# Mutating a nanobody against a DUF4288 protein

The target is a DUF4288 domain-containing protein from Gammaproteobacteria: MLGLVKGNDQTIGFVYYCLLCGVINMDEVNRWAEKVIGENEVSDLPDYIFDLIDFKGEVTELRRLIGLFPSWECTKAQDRAVCGIAVKRGEKLSQDDVSFNEEQALEALKKHPEIEKLFRETFPFIDL

The starting binder is a 119-residue nanobody: EVQLLESGGGLVQPGGSLRLSCAASGRISSNNPRAWFRQAPGKERELVSEIIGESGKAYADSVKGRFTISRDNSKNTLYLQMNSLKPEDTAVYYCNAVQTRGGEVYAYWGQGTLVTVSS

Backbone model:
Amino acid sequence: MLGLVKGNDQTIGFVYYCLLCGVINMDEVNRWAEKVIGENEVSDLPDYIFDLIDFKGEVTELRRLIGLFPSWECTKAQDRAVCGIAVKRGEKLSQDDVSFNEEQALEALKKHPEIEKLFRETFPFIDL
Amino acid sequence: EVQLLESGGGLVQPGGSLRLSCAASGRISSNNPRAWFRQAPGKERELVSEIIGESGKAYADSVKGRFTISRDNSKNTLYLQMNSLKPEDTAVYYCNAVQTRGGEVYAYWGQGTLVTVSS
């Protein structure tokens, strides 16, 4: 249900994916953790969620804090759609690492409404 | 099943460069996380750099600006370009791939390649 633990980690996986791709920043990870704590019973939450509300360390240290290998599976088209969210938020795509331009990323986002829906559900405090 | 094989380690002087390669056998999607970890003597294994999707990259502060992670999907190979090497970079470097199959998350590791930075 929550997607925060080994065997059911889709939510933390998506959050981590968005962070690495530059779609969200660490402050937004902190706010996501606050949302999760506010919406759920403490006994249903893994310990790392409580550490995330004020985490300011390196992204590479975040993986140690979480204590699992976060993983969110997507197609190449869905990855491009995630980049489309970054473009919509005013972020610039790195030319070294992408095979597509900003218009193509935005088009992929339009074609994959499930990605925008997932983003809005995960980060309702972000005005997309 | 995925097998990972690192290469490119060796002895280099401070300020030198090395390029590590990690060839994968078996199928790894370009969207699955790929990473380099390192373990120095007496220390825990630490994440050095990670790549996710086409645009997602992360670097430890200690290597940022000196190391560059990349991949060649046509060769199923992950790279770590290491420039301006310091004695503190001495470690065994491991490549890592993470994959979800049938709802289970699998982490695959190479055997490691030694990098020694010494006068």

The site combines helical target residues, including Y16, Y17, L20, R63, R64 and D79, with loop residues such as F69, S71 to T75 and D97 to F100. The binder's CDR2 lies against Y17 and L20, CDR3 runs along F69 to E73, and framework residues meet E58, T60, R63 and R64. Numbering is sequential along each chain.

Nothing here comes from an assay: every structure and every effect on binding is a model's prediction. Each step mutates the best binder so far, called the parent sequence.

Step 1. P33A+S55E+K57L+G103N alters all three CDRs. Binder K57 has a salt bridge to target D97 and a backbone hydrogen bond to target L20, while the other three only graze the surface. In this binder, the set is predicted to impair binding severely. No reliable pose emerges. Losing the salt bridge may contribute, but the four mutations cannot be separated.

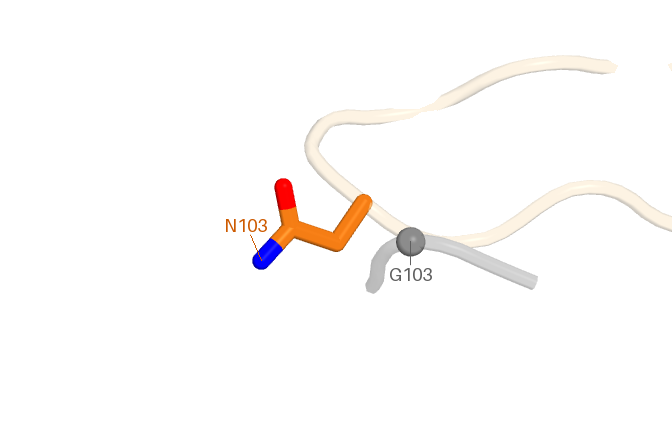
G103N overlaid on the parent's pose, with the old side chain gray, the new one orange, and no target residue (blue in these close-ups) near enough to draw. Each close-up shows one of several predicted models, with close polar atoms joined by dashes; some don't hold up in repeat predictions, and the text doesn't count them.

Step 2. I52T+G56Y changes CDR2, where I52 rests on target Y17 and L20, and G56 skims target L20 and C21. The pair greatly weakens predicted binding, again leaving no dependable pose. Threonine may offer too little hydrophobic surface, or tyrosine too much bulk.

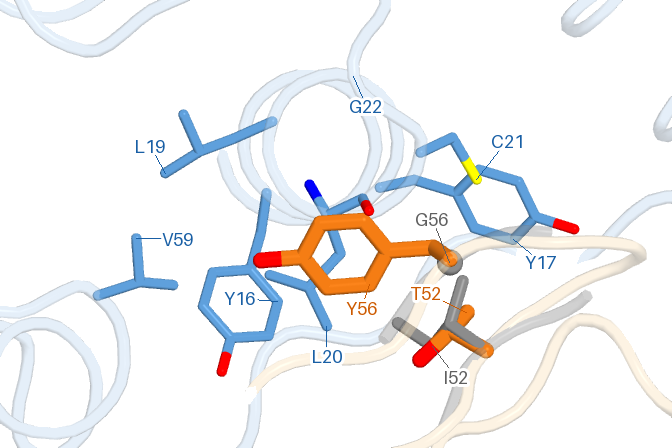
I52T+G56Y overlaid on the parent's pose, near target Y16, Y17, L20 and C21.

Step 3. T100R+R101V+E104D+A107P reworks CDR3. T100 hydrogen-bonds to target S71 and E73, A107 lies on target F69, and the other two make no lasting contact. If these go ahead, the parent sequence is expected to be outperformed. R100 forms a salt bridge with target D9, and P107 stays on F69. The charge pair may help, and proline may stiffen the loop, though neither is tested alone. All four carry forward.

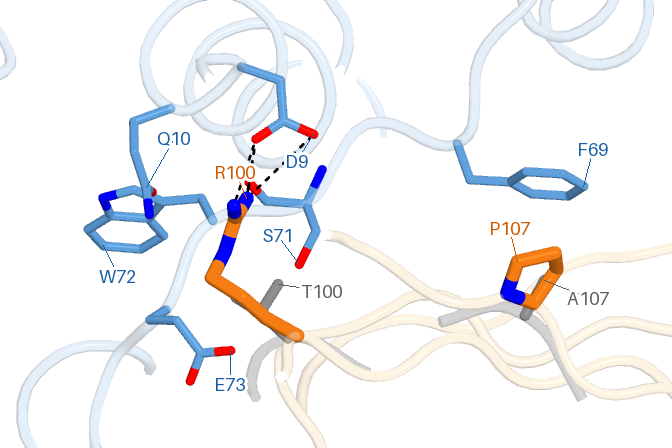
T100R and A107P beside target D9, F69, S71 and E73.

Step 4. D104I+V105L stays in CDR3, where D104 brushes target G7 and V105 sits on target F69 and S71. Once introduced, the pair impairs modelled binding. I104 reaches target K6 and L105 keeps valine's partners, but binder W109 loses F69 and binder N31 loses target Y17. The added bulk may disturb nearby packing.

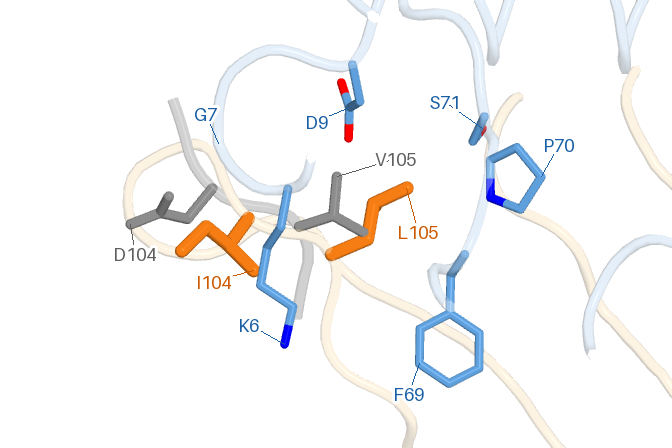
D104I+V105L near target K6, G7, F69 and S71.

Step 5. N31L+G53H+S55D+K57R spans CDR1 and CDR2. N31 touches target Y17 and C74, K57 holds target L20 and D97, and G53 and S55 make only slight contact. Predicted binding weakens sharply. The pose shifts, L31 lets go, and R57 fails to keep the salt bridge despite its charge. H53 finds new contacts, but D55 lands near target D79, where like charges probably repel.

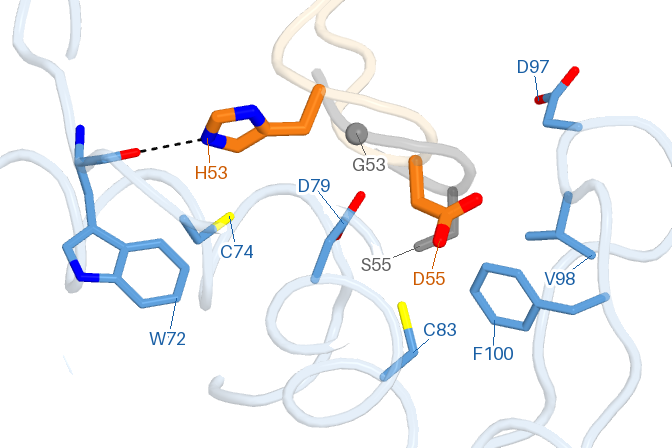
S55D and G53H among target W72, C74, D79, C83 and F100.

Step 6. E50Y+K57H replaces two charged CDR2 residues. E50 hydrogen-bonds to target Y16 and pairs with target R63, while K57 pairs with target D97. With this swap, the parent sequence is predicted to be the better binder by far. The variant has no convincing pose, plausibly because both salt bridges are given up.

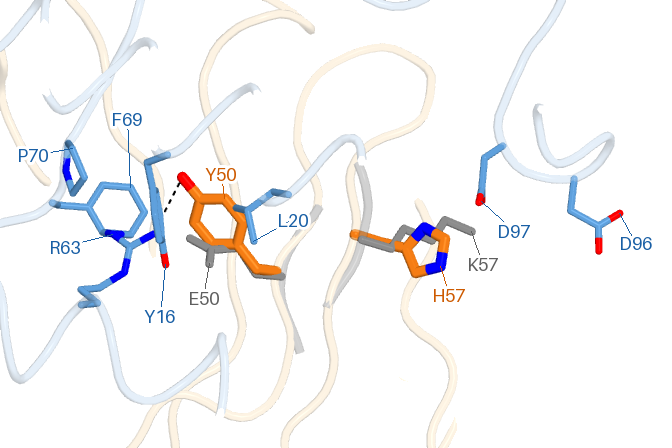
E50Y+K57H near target Y16, L20, R63 and D97.

Step 7. A35W+G56Y puts aromatic rings in CDR1 and CDR2, where A35 just reaches target R63 and G56 skims target L20 and C21. In this binder, they strongly impair computed binding. W35 settles on target F69 and Y56 on target C21 and C83, but binder E50 loses its salt bridge and binder N31 its packing. The rings seem to gain contacts at their neighbors' expense.

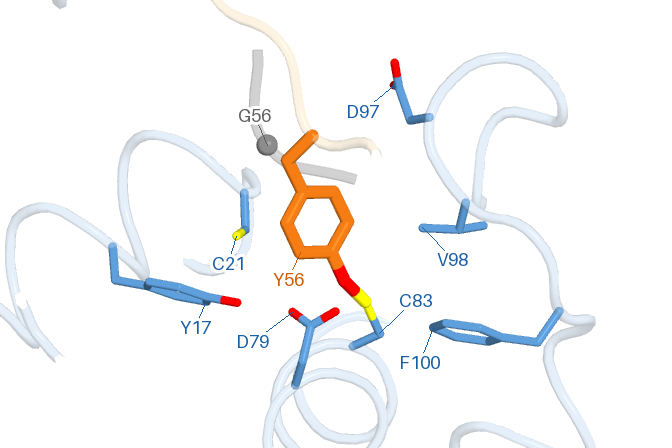
G56Y near target Y17, C21, D79 and C83.

Step 8. N31G+E54W+G56I+K57P revisits CDR1 and CDR2. N31, G56 and K57 sit as before, and E54 hydrogen-bonds to target D79 and S99 while resting on target F100. The set weakens predicted binding considerably. The pose moves, W54 lies along target C74 to K76 and D79, G31 loses contact, and P57 keeps neither of lysine's polar bonds. Fresh packing apparently cannot replace this network.

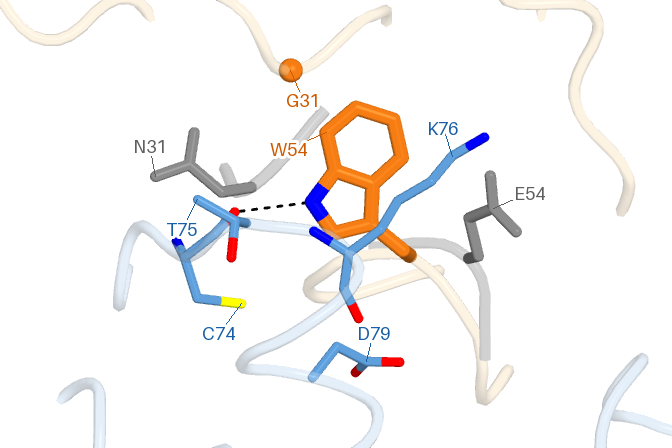
E54W and N31G near target C74, T75, K76 and D79, with the parent overlaid on the new pose.

Step 9. A58P changes a CDR2 alanine in light contact with target V59 and T60. If it goes ahead, the parent sequence is expected to remain the better binder. P58 presses on target L20, and the backbone hydrogen bond from binder K57 to L20 disappears. Proline's ring probably restricts the backbone shape that bond needs.

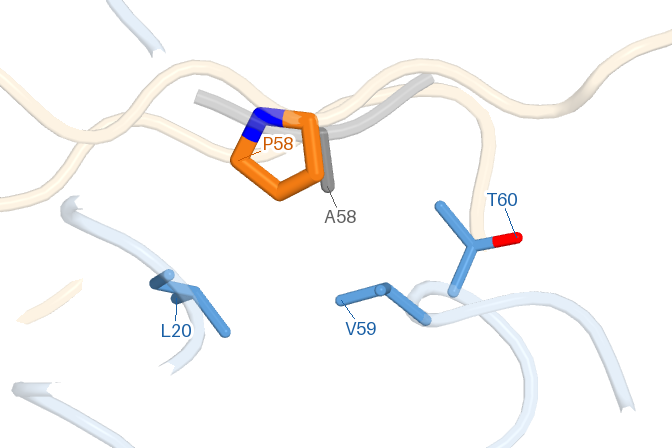
A58P beside target L20, V59 and T60.

Step 10. Q99L replaces a CDR3 glutamine that has no stable target contact. When introduced, it has essentially no effect on predicted binding. Leucine does not engage the target either, which likely explains the tie. The parent sequence is kept.

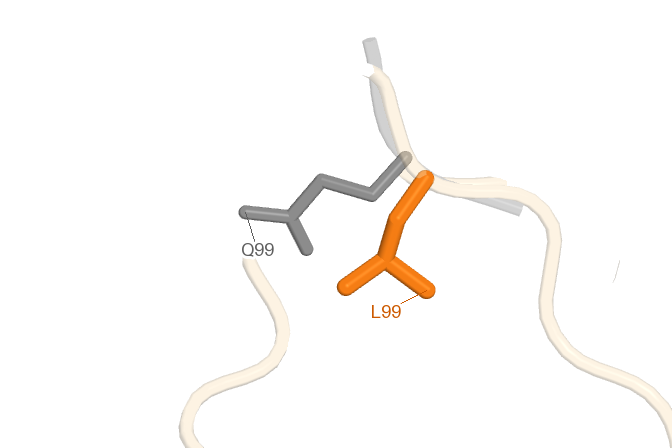
Q99L, with no target residue close enough to draw.

Step 11. V105W enlarges the CDR3 valine on target F69 and S71. It improves modelled binding. Tryptophan keeps both partners, extends to target W72 and E73, and hydrogen-bonds to the S71 backbone. Its broad ring and NH donor seem well suited to this loop, and W105 joins the parent sequence.

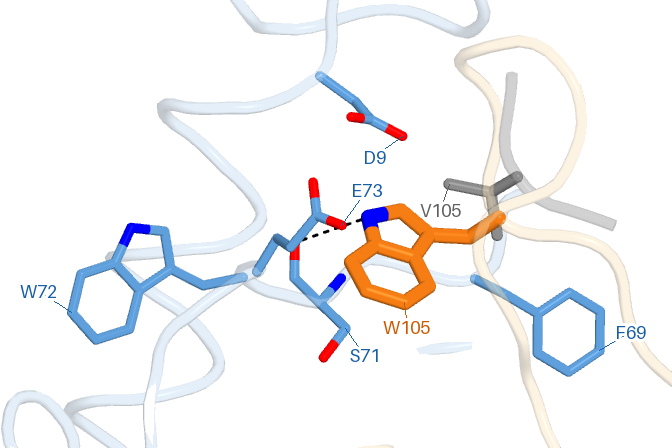
V105W against target F69, S71, W72 and E73.

Step 12. G53R+G56F+V98L+W105T touches CDR2 and CDR3. The glycines hardly meet the target, V98 rests on target F69, and W105 covers target F69 and S71 to E73. With these changes, the parent sequence is predicted to bind far better than the variant. R53 gains a salt bridge to target D79, but binder E54 loses hydrogen bonds to D79 and target S99, and T105 covers less of the loop. Crowding in CDR2 and the missing ring could both matter.

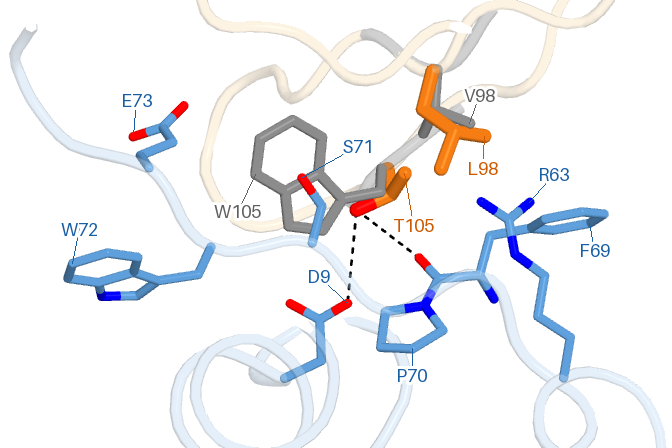
W105T and V98L near target D9, F69, S71, W72 and E73.

Step 13. I52L+A58S+Y59I+P107V also spans CDR2 and CDR3. I52 lies on target Y17 and L20, A58 and Y59 brush target T60, and P107 sits on target F69. Together, the mutations impair predicted binding. Each position keeps its partners, and L52 adds target Y16, yet binder N31 and P33 lose contacts. The local changes offer no clear explanation.

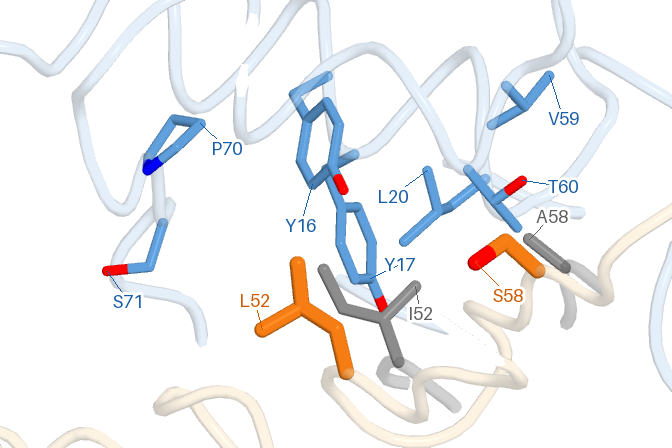
I52L and A58S near target Y16, Y17, L20, V59 and T60.

Step 14. W105L replaces only the CDR3 tryptophan spread across target F69 and S71 to E73. It weakens computed binding. Leucine retains F69 and S71 but gives up W72, E73 and the hydrogen bond, suggesting that hydrophobicity alone does not match what tryptophan offers.

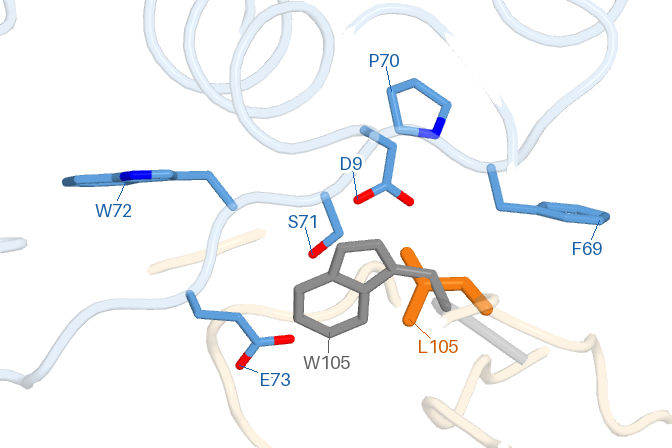
W105L beside target F69, S71, W72 and E73.

Step 15. P33Y+E54D alters P33 in CDR1, which rests on target S71, and E54 in CDR2, which contacts target D79, S99 and F100. If they go ahead, the parent sequence is expected to stay far ahead. Y33 hydrogen-bonds to target R63, and binder E50 loses its salt bridge there. D54, perhaps too short to reach S99, is left near the like charge of D79.

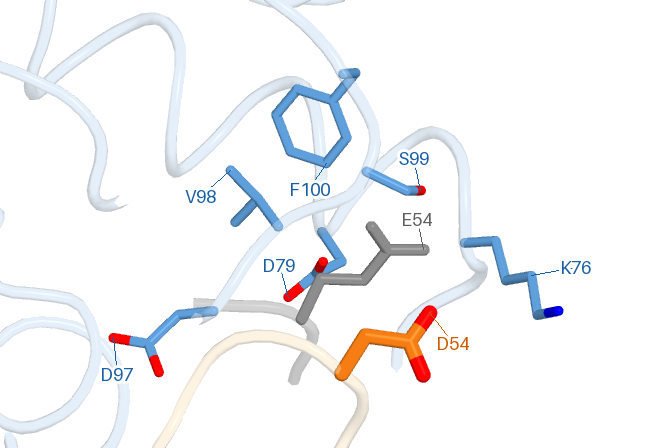
E54D near target D79, S99 and F100.

Step 16. N31D changes the CDR1 asparagine that hydrogen-bonds to the backbone of target C74 and T75. In this binder, it is predicted to impair binding. D31 makes no lasting contact, as with leucine and glycine earlier. The amide probably matters, since it can donate hydrogen bonds and those side chains cannot.

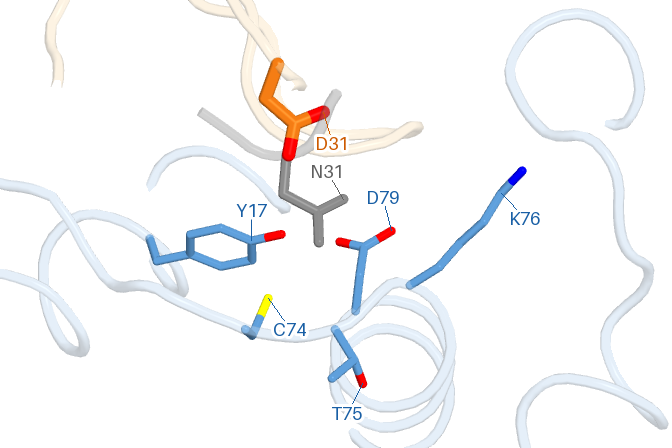
N31D near target C74, T75, K76 and D79.

Step 17. Q99L+Y106D changes two CDR3 residues that make no steady contact with the target. The pair improves predicted binding. D106 forms a salt bridge with target K6, the backbone of binder W105 also bonds to K6, and binder R100 switches from target D9 to E73. L99 stays clear and was neutral alone in an earlier parent, so Y106D is the likely cause. Both are kept.

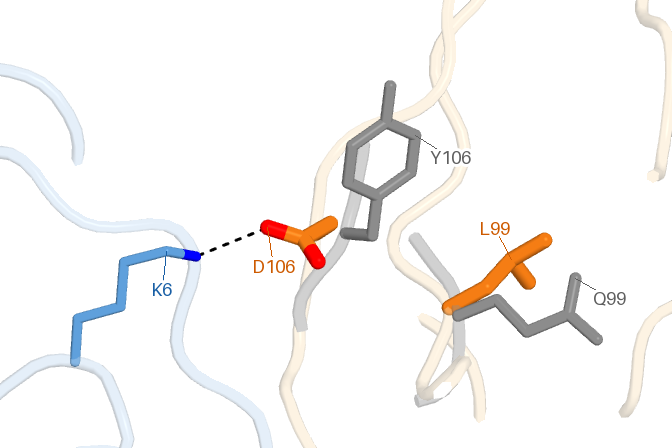
Y106D and Q99L, with target K6.

The best design carries Q99L+T100R+R101V+E104D+V105W+Y106D+A107P, all in CDR3. It is predicted to bind far better than the starting nanobody, with a confidently modelled interface.

Its sequence is: EVQLLESGGGLVQPGGSLRLSCAASGRISSNNPRAWFRQAPGKERELVSEIIGESGKAYADSVKGRFTISRDNSKNTLYLQMNSLKPEDTAVYYCNAVLRVGGDWDPYWGQGTLVTVSS

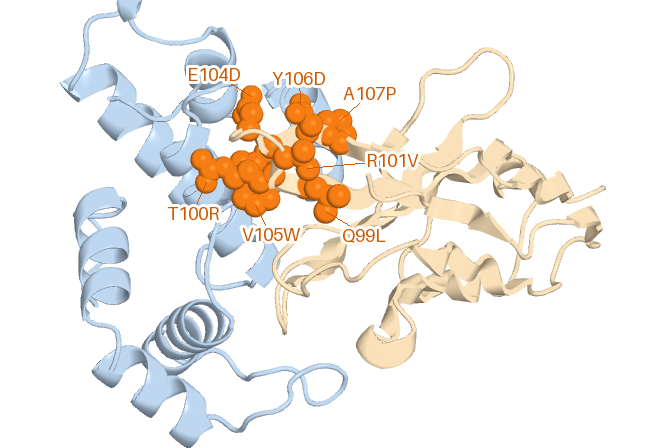
The final complex, with the target pale blue, the binder pale orange and the mutated side chains as orange spheres.

For this target, the predictions favor preserving the original polar contacts: an amide at binder 31 for the target C74 backbone, glutamate at 50 for target Y16 and R63, glutamate at 54 by target D79 and F100, and lysine at 57 for target D97. Binder I52 supplies hydrophobic packing on target Y17 and L20, and framework E44 pairs with target R64.

In CDR3, they favor tryptophan at 105 across target S71 to E73, an acid at 106 for target K6 and, less certainly, arginine at 100 near target D9 and E73. Binder V98 and P107, with framework F37 and W109, give target F69 a nonpolar surround.

They disfavor proline at 58, aspartate at 31 and smaller side chains at 105. Bulk at binder G53 or G56 and extra acid at S55 also look risky, although those appear only in combinations. Several variants add contacts and still fare worse, so a new contact is most promising when the existing CDR1 and CDR2 network survives.